The surface that the binder covers on this conjugal transfer protein from Anaeromassilibacillus sp. An172 is a cysteine-bearing loop and the helical stretches around it. The binder is a 63-residue miniprotein that meets it with helices 1 and 3.

Target sequence: MVIKITPKQSKRINALIKKLCCNYVDGSCLLLDDGEEHACVQCISRYGIYCNYFKNAVLPADRELFAEIMQPSRQKRCQICKSYFVPRAKNQRYCPNCAAVQKRKKAAERQRRKRAVQSQAGFRVQP

Starting binder: SERMLRVMENIKKKLKMSKEEQKELYEEFSSYLEGEYSSEEFIEFSKALNKYMREFLEKREQQ

All structures here are models, so every effect on binding is a prediction, not a measurement. Each step makes one or two substitutions in the parent, the best design so far.

Problem. What is the likely effect of Asn50Arg/Glu61Thr, both in helix 3?

Solution. Likely a large loss in binding. In the parent, Asn50 hydrogen-bonds to the target's Tyr53 and Leu20 backbone and rests against its Cys22, while Glu61 forms a salt bridge with target Lys19. The variant cannot be placed reliably on the target. Arginine may be too long for the site, and threonine cannot make the salt bridge, but the two effects are not separable. The parent stays.

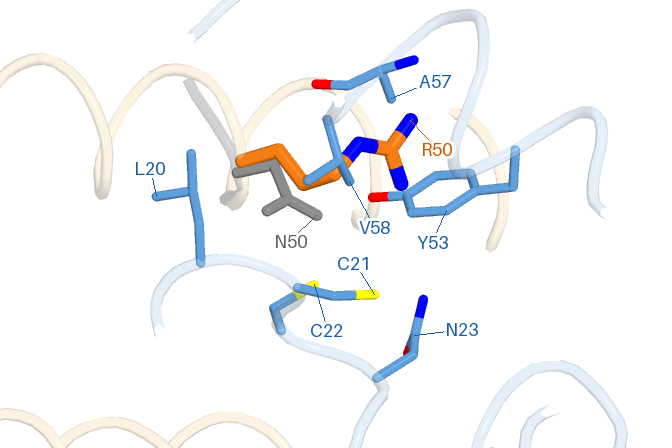
Asn50Arg overlaid on the parent's pose near target Leu20, Cys22 and Tyr53, with the old side chain gray, the new one orange and target residues blue. Throughout, dashed lines are the polar contacts of just the one model drawn; the description keeps to bonds found in a majority of the models.

Problem. Explain how Arg3Lys/Arg6Tyr, in helix 1, is predicted to change binding.

Solution. It erodes predicted binding and is dropped. Arg3 hydrogen-bonds to the backbone of target Leu30 and Asp33, whereas lysine keeps only the Leu30 bond. Tyr6 lies against Leu30 as Arg6 does. The binder's Asn10 also loses its bonds to the backbone of target Cys22 and Tyr24, so the cost may extend along the helix.

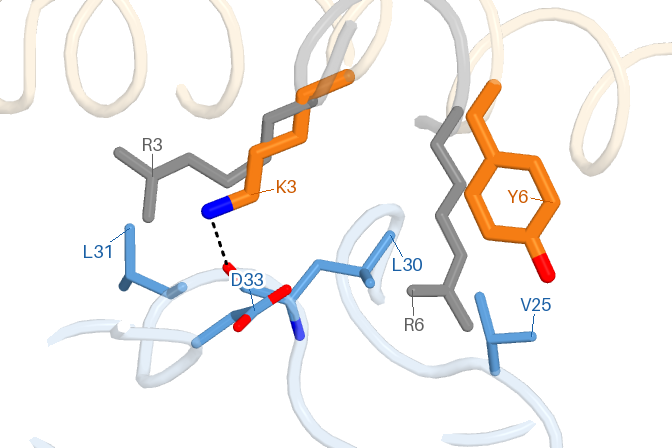
Arg3Lys/Arg6Tyr beside target Val25, Leu30, Leu31 and Asp33.

Problem. For Lys14Glu/Leu57Asn, indicate the direction of any predicted change in binding.

Solution. Sharply downward, so the parent stands. Lys14, in helix 1, donates hydrogen bonds to the backbone of target Lys18, Cys21 and Tyr24, and Leu57, in helix 3, leans on target Lys19. The variant has no dependable binding position. Glutamate cannot donate to backbone carbonyls, a plausible cause, though losing the nonpolar leucine may contribute.

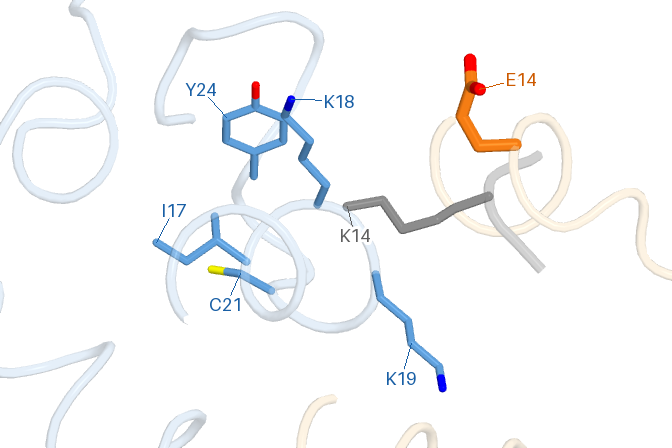
Lys14Glu overlaid on the parent's pose near target Lys18, Cys21 and Tyr24.

Problem. Does Ile43Met/Met53Gln, in helix 3, leave predicted binding intact?

Solution. No, it is expected to impair binding and is not kept. Ile43 only grazes target Leu31, but Met53 lies against target Leu20 and Cys22. The variant's placement is uncertain. A polar amide may suit that nonpolar patch poorly, although neither substitution is tried alone.

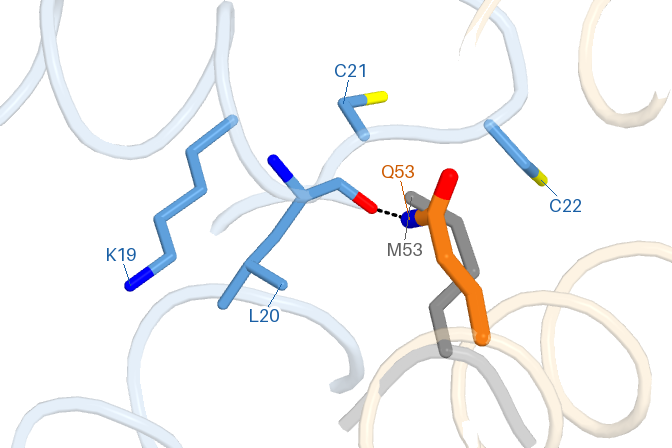
Met53Gln beside target Lys19, Leu20, Cys21 and Cys22.

Problem. Suppose Lys47Tyr/Phe56Leu were present in helix 3. Would the design be a poorer binder in the model?

Solution. No, it is predicted to be a better one, and it becomes the parent. Lys47 hardly reaches target Tyr53 and Ala57, whereas tyrosine settles against both and against Asn56. Binder residue 56 makes no lasting target contact as phenylalanine or leucine. The added aromatic surface is the natural explanation, but an indirect contribution from Leu56 remains possible.

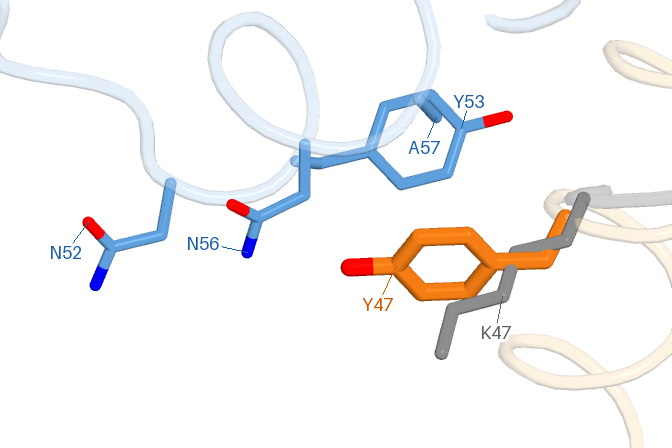
Lys47Tyr beside target Asn52, Tyr53, Asn56 and Ala57.

Problem. What is the likely effect of Ile43Glu/Leu57Ile, both in helix 3?

Solution. Likely no real change, and the parent is retained. Glu43 sits against target Leu31, which isoleucine only brushes. Leu57 contacts target Leu20 in this parent, and the similarly nonpolar isoleucine does the same. Both substitutions appear tolerated, unless their effects cancel.

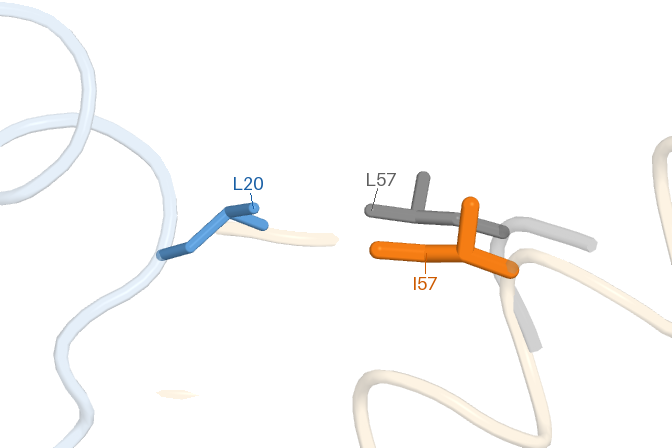
Leu57Ile beside target Leu20.

Problem. Explain how Ile11Glu, in helix 1, is predicted to change binding.

Solution. It severely erodes predicted binding and is discarded. Ile11 rests on target Cys22, and with glutamate the model finds no convincing arrangement of the complex. Burying a charge against the cysteine probably costs the carboxylate its water without offering a partner in return.

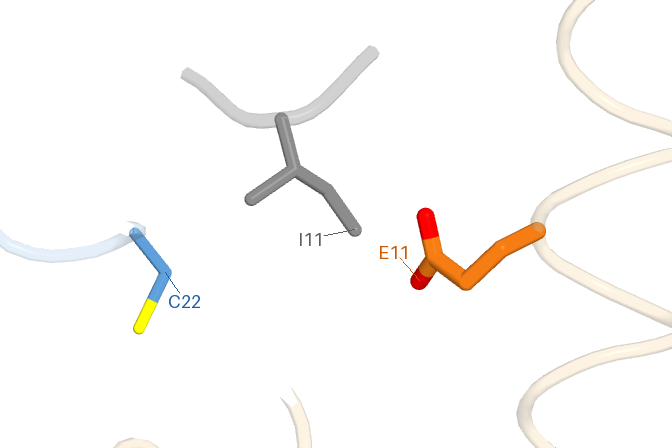
Ile11Glu overlaid on the parent's pose near target Cys22.

Problem. For Asn10Leu/Phe42Met, indicate the direction of any predicted change in binding.

Solution. Steeply downward, leaving the parent in place. Asn10, in helix 1, hydrogen-bonds to the backbone of target Cys22 and Tyr24 and touches Val25. Phe42, in helix 3, covers target Leu31. The variant cannot be positioned with confidence. Leucine's side chain makes no hydrogen bonds and methionine lacks the flat ring, so either could be responsible.

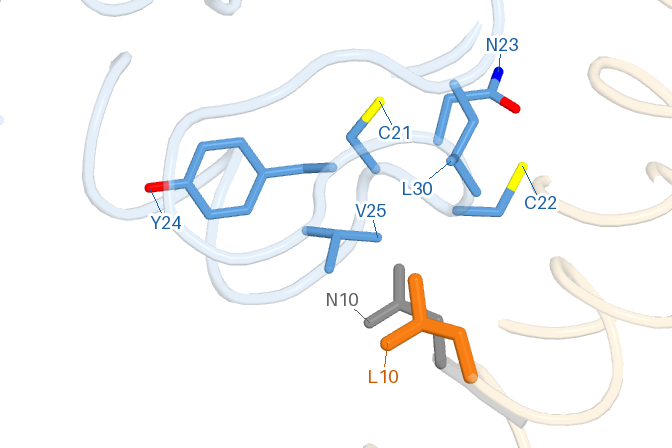
Asn10Leu beside target Cys22, Tyr24, Val25 and their neighbors.

Problem. Does Ile11Ala, in helix 1, leave predicted binding intact?

Solution. Yes, and it greatly improves the prediction, giving a new parent. Alanine scarcely reaches target Cys22, on which isoleucine rests, while the binder's Lys14 gains contact with target Cys21. A smaller side chain may let the helix seat better against the loop. Together with the glutamate result, this suggests that position 11 prefers something small and uncharged.

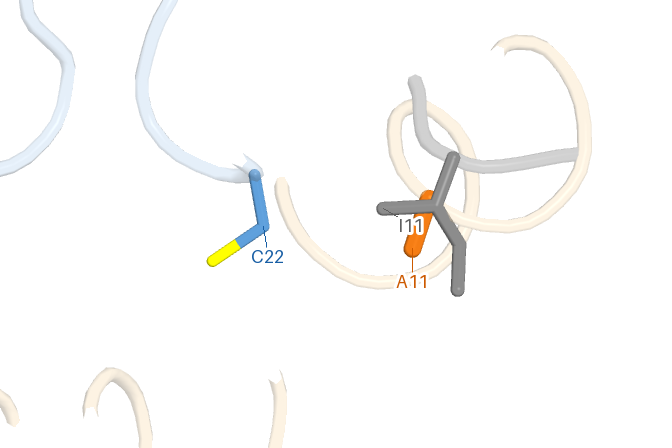
Ile11Ala beside target Cys22.

Problem. Suppose Ser46Tyr/Leu49Ala were present in helix 3. Would the design be a poorer binder in the model?

Solution. Yes, a far poorer one by prediction, so it is set aside. Ser46 hydrogen-bonds to target Asn23. Tyrosine keeps the backbone bond to target Tyr53 and presses against Asn23 and Leu31, but gives up the Asn23 bond. Ala49 nearly loses the contact that leucine makes with target Cys22, and binder Phe42 comes off Leu31. Crowding at one position and a gap at the other may both matter.

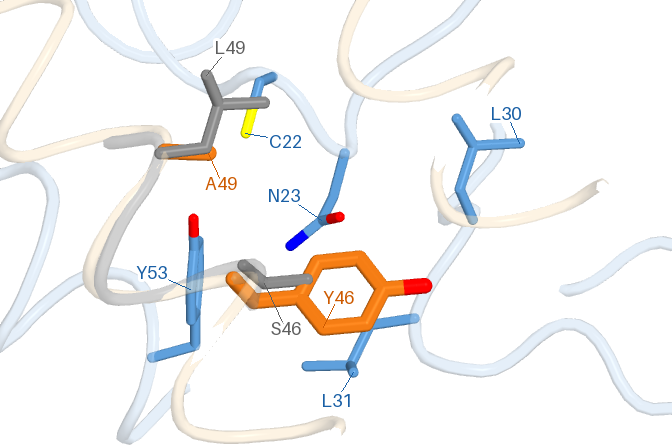
Ser46Tyr/Leu49Ala beside target Cys22, Asn23, Leu31 and Tyr53.

Problem. What is the likely effect of Ser46Thr, in helix 3?

Solution. Likely a loss in binding, and serine stays. Threonine preserves the contacts with target Tyr53 but touches Asn23 without hydrogen-bonding to it. Its extra methyl group may turn the hydroxyl away. Since tyrosine also loses this bond, the site seems to need a very small polar side chain.

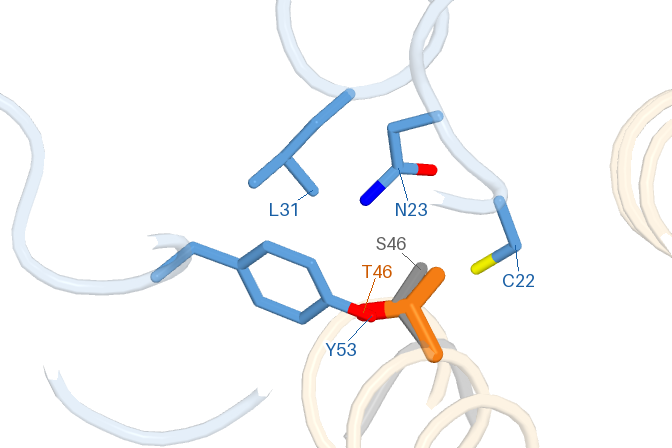
Ser46Thr beside target Cys22, Asn23, Leu31 and Tyr53.

Problem. Explain how Arg3Lys/Asn50Gln is predicted to change binding.

Solution. It boosts predicted binding, and both substitutions carry forward. In helix 3, Gln50 keeps asparagine's hydrogen bonds to target Tyr53 and the Leu20 and Cys22 backbone, while trading packing against Cys22 for Val58. In helix 1, Lys3 keeps arginine's bonds to the backbone of target Leu30 and Asp33, drops the one to Leu31 and lies against Leu30. Binder Asn10 loses touch with target Val25. Glutamine's longer reach may help, but neither substitution is isolated, and Arg3Lys also appears in an earlier losing pair.

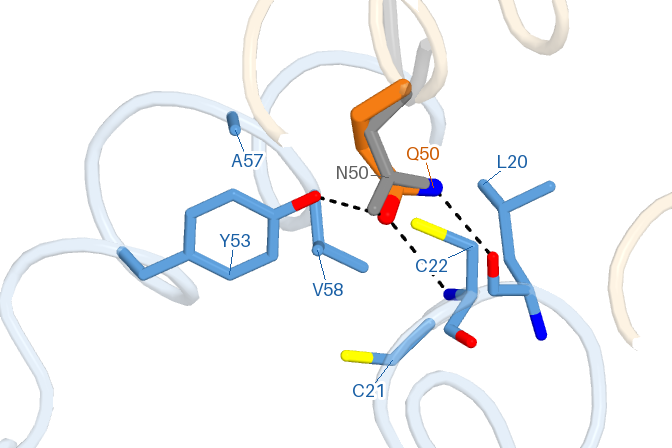
Asn50Gln beside target Leu20, Cys22, Tyr53, Ala57 and Val58.

Problem. For Tyr47Trp/Leu57Asp, both in helix 3, indicate the direction of any predicted change in binding.

Solution. Strongly downward, and the parent remains. Tryptophan meets target Tyr53 and Ala57 just as tyrosine does. Aspartate, however, abandons leucine's contact with target Leu20 and only skims Lys19. The binder shifts, and its Lys14 also leaves Leu20. Lost nonpolar contact is a reasonable suspect, though the larger ring could drive the shift too.

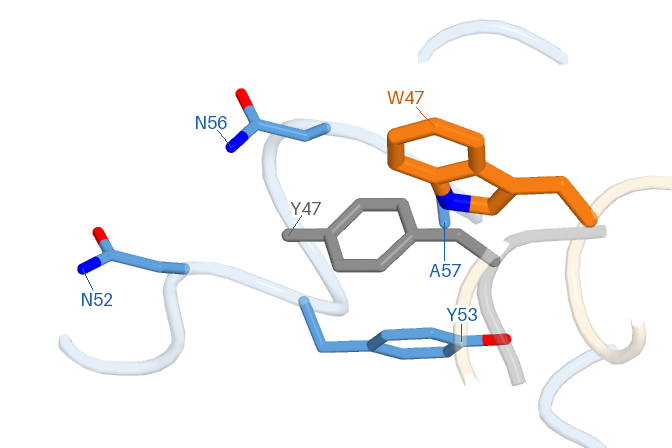
Tyr47Trp beside target Asn52, Tyr53, Asn56 and Ala57.

Problem. Does Arg6Glu/Lys14Glu, in helix 1, leave predicted binding intact?

Solution. No, it is expected to impair binding badly and is rejected. In the parent, Arg6 lies on target Leu30, and Lys14 bonds to the backbone of target Ile17, Lys18, Cys21 and Tyr24. No trustworthy complex emerges after the two charge reversals. Both Lys14Glu variants behave this way, which suggests, without proving, that these carbonyls need a positive donor.

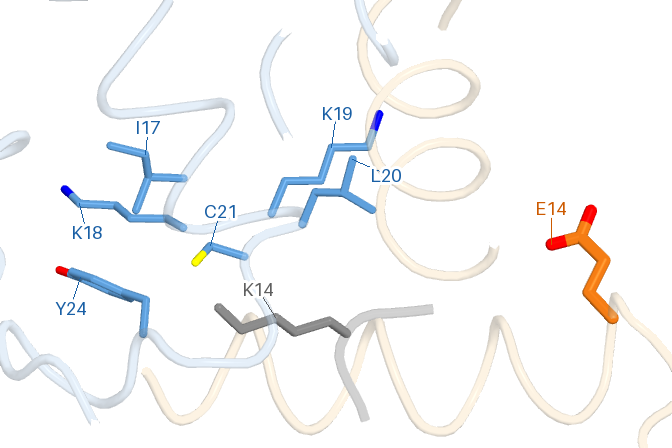
Lys14Glu overlaid on the parent's pose near target Ile17, Lys18, Cys21 and Tyr24.

Problem. Suppose Ser39Pro/Ser46Thr were present in helix 3. Would the design be a poorer binder in the model?

Solution. Yes, it is predicted to be much poorer, so the parent holds. Ser39 has no stable target contact, while Ser46 bonds to target Asn23 and Tyr53. The variant's binding position is unresolved. Threonine is unfavorable alone in an earlier parent, and proline may add strain to the helix, something the contacts cannot show.

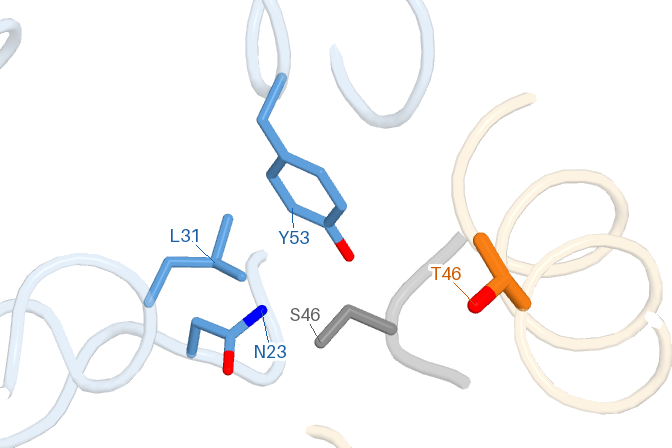
Ser46Thr overlaid on the parent's pose near target Asn23, Leu31 and Tyr53.

Problem. What is the likely effect of Lys14Arg/Leu57Asp?

Solution. Likely a large loss in binding, and the pair is not adopted. In helix 1, arginine retains the bonds to the backbone of target Lys18, Cys21 and Tyr24 but loses the Ile17 bond and the packing against Leu20 and Cys21. In helix 3, Asp57 exchanges the contact with target Leu20 for a salt bridge to Lys19. That exposed charge pair apparently cannot make up for the lost fit.

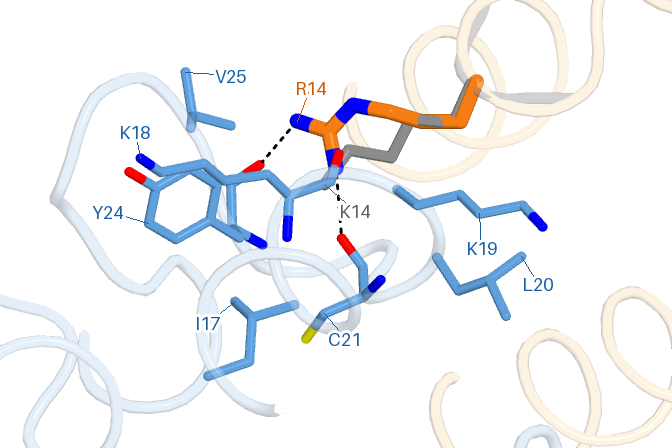
Lys14Arg beside target Ile17, Lys18, Leu20, Cys21 and Tyr24.

The best design overall carries Arg3Lys/Ile11Ala/Lys47Tyr/Asn50Gln/Phe56Leu. It is predicted to bind far better than the starting binder, with a confidently modeled interface.

Final binder: SEKMLRVMENAKKKLKMSKEEQKELYEEFSSYLEGEYSSEEFIEFSYALQKYMRELLEKREQQ

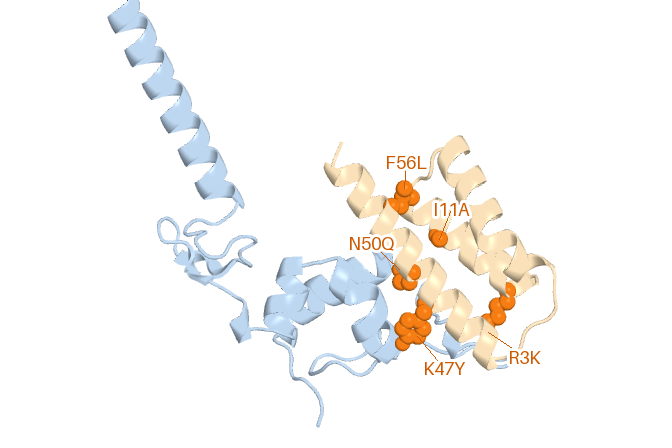
The final complex, with the target pale blue, the binder pale orange and the side chains that differ from the start as orange spheres.

The predictions favor a binder that satisfies the exposed backbone in and around the target's cysteine loop. That means lysine at binder position 14 and amides at 10 and 50, with glutamine at 50 in the best design. A basic residue at 3 bonds to the backbone of target Leu30 and Asp33. Close to the loop, small side chains are preferred: alanine at 11 near target Cys22 and serine at 46 for target Asn23.

Nonpolar contacts surround these bonds. Binder Val7 and Leu49 cover target Cys22, Phe42 covers Leu31, Met53 and Leu57 cover Leu20, and Tyr47 lies against Tyr53 and Ala57. Isoleucine appears acceptable at binder position 57.

The predictions argue most directly against glutamate at binder position 11 and threonine at 46. On the evidence of paired substitutions only, they also discourage replacing Lys14, putting arginine at 50 or tyrosine at 46, and making 53 or 57 polar.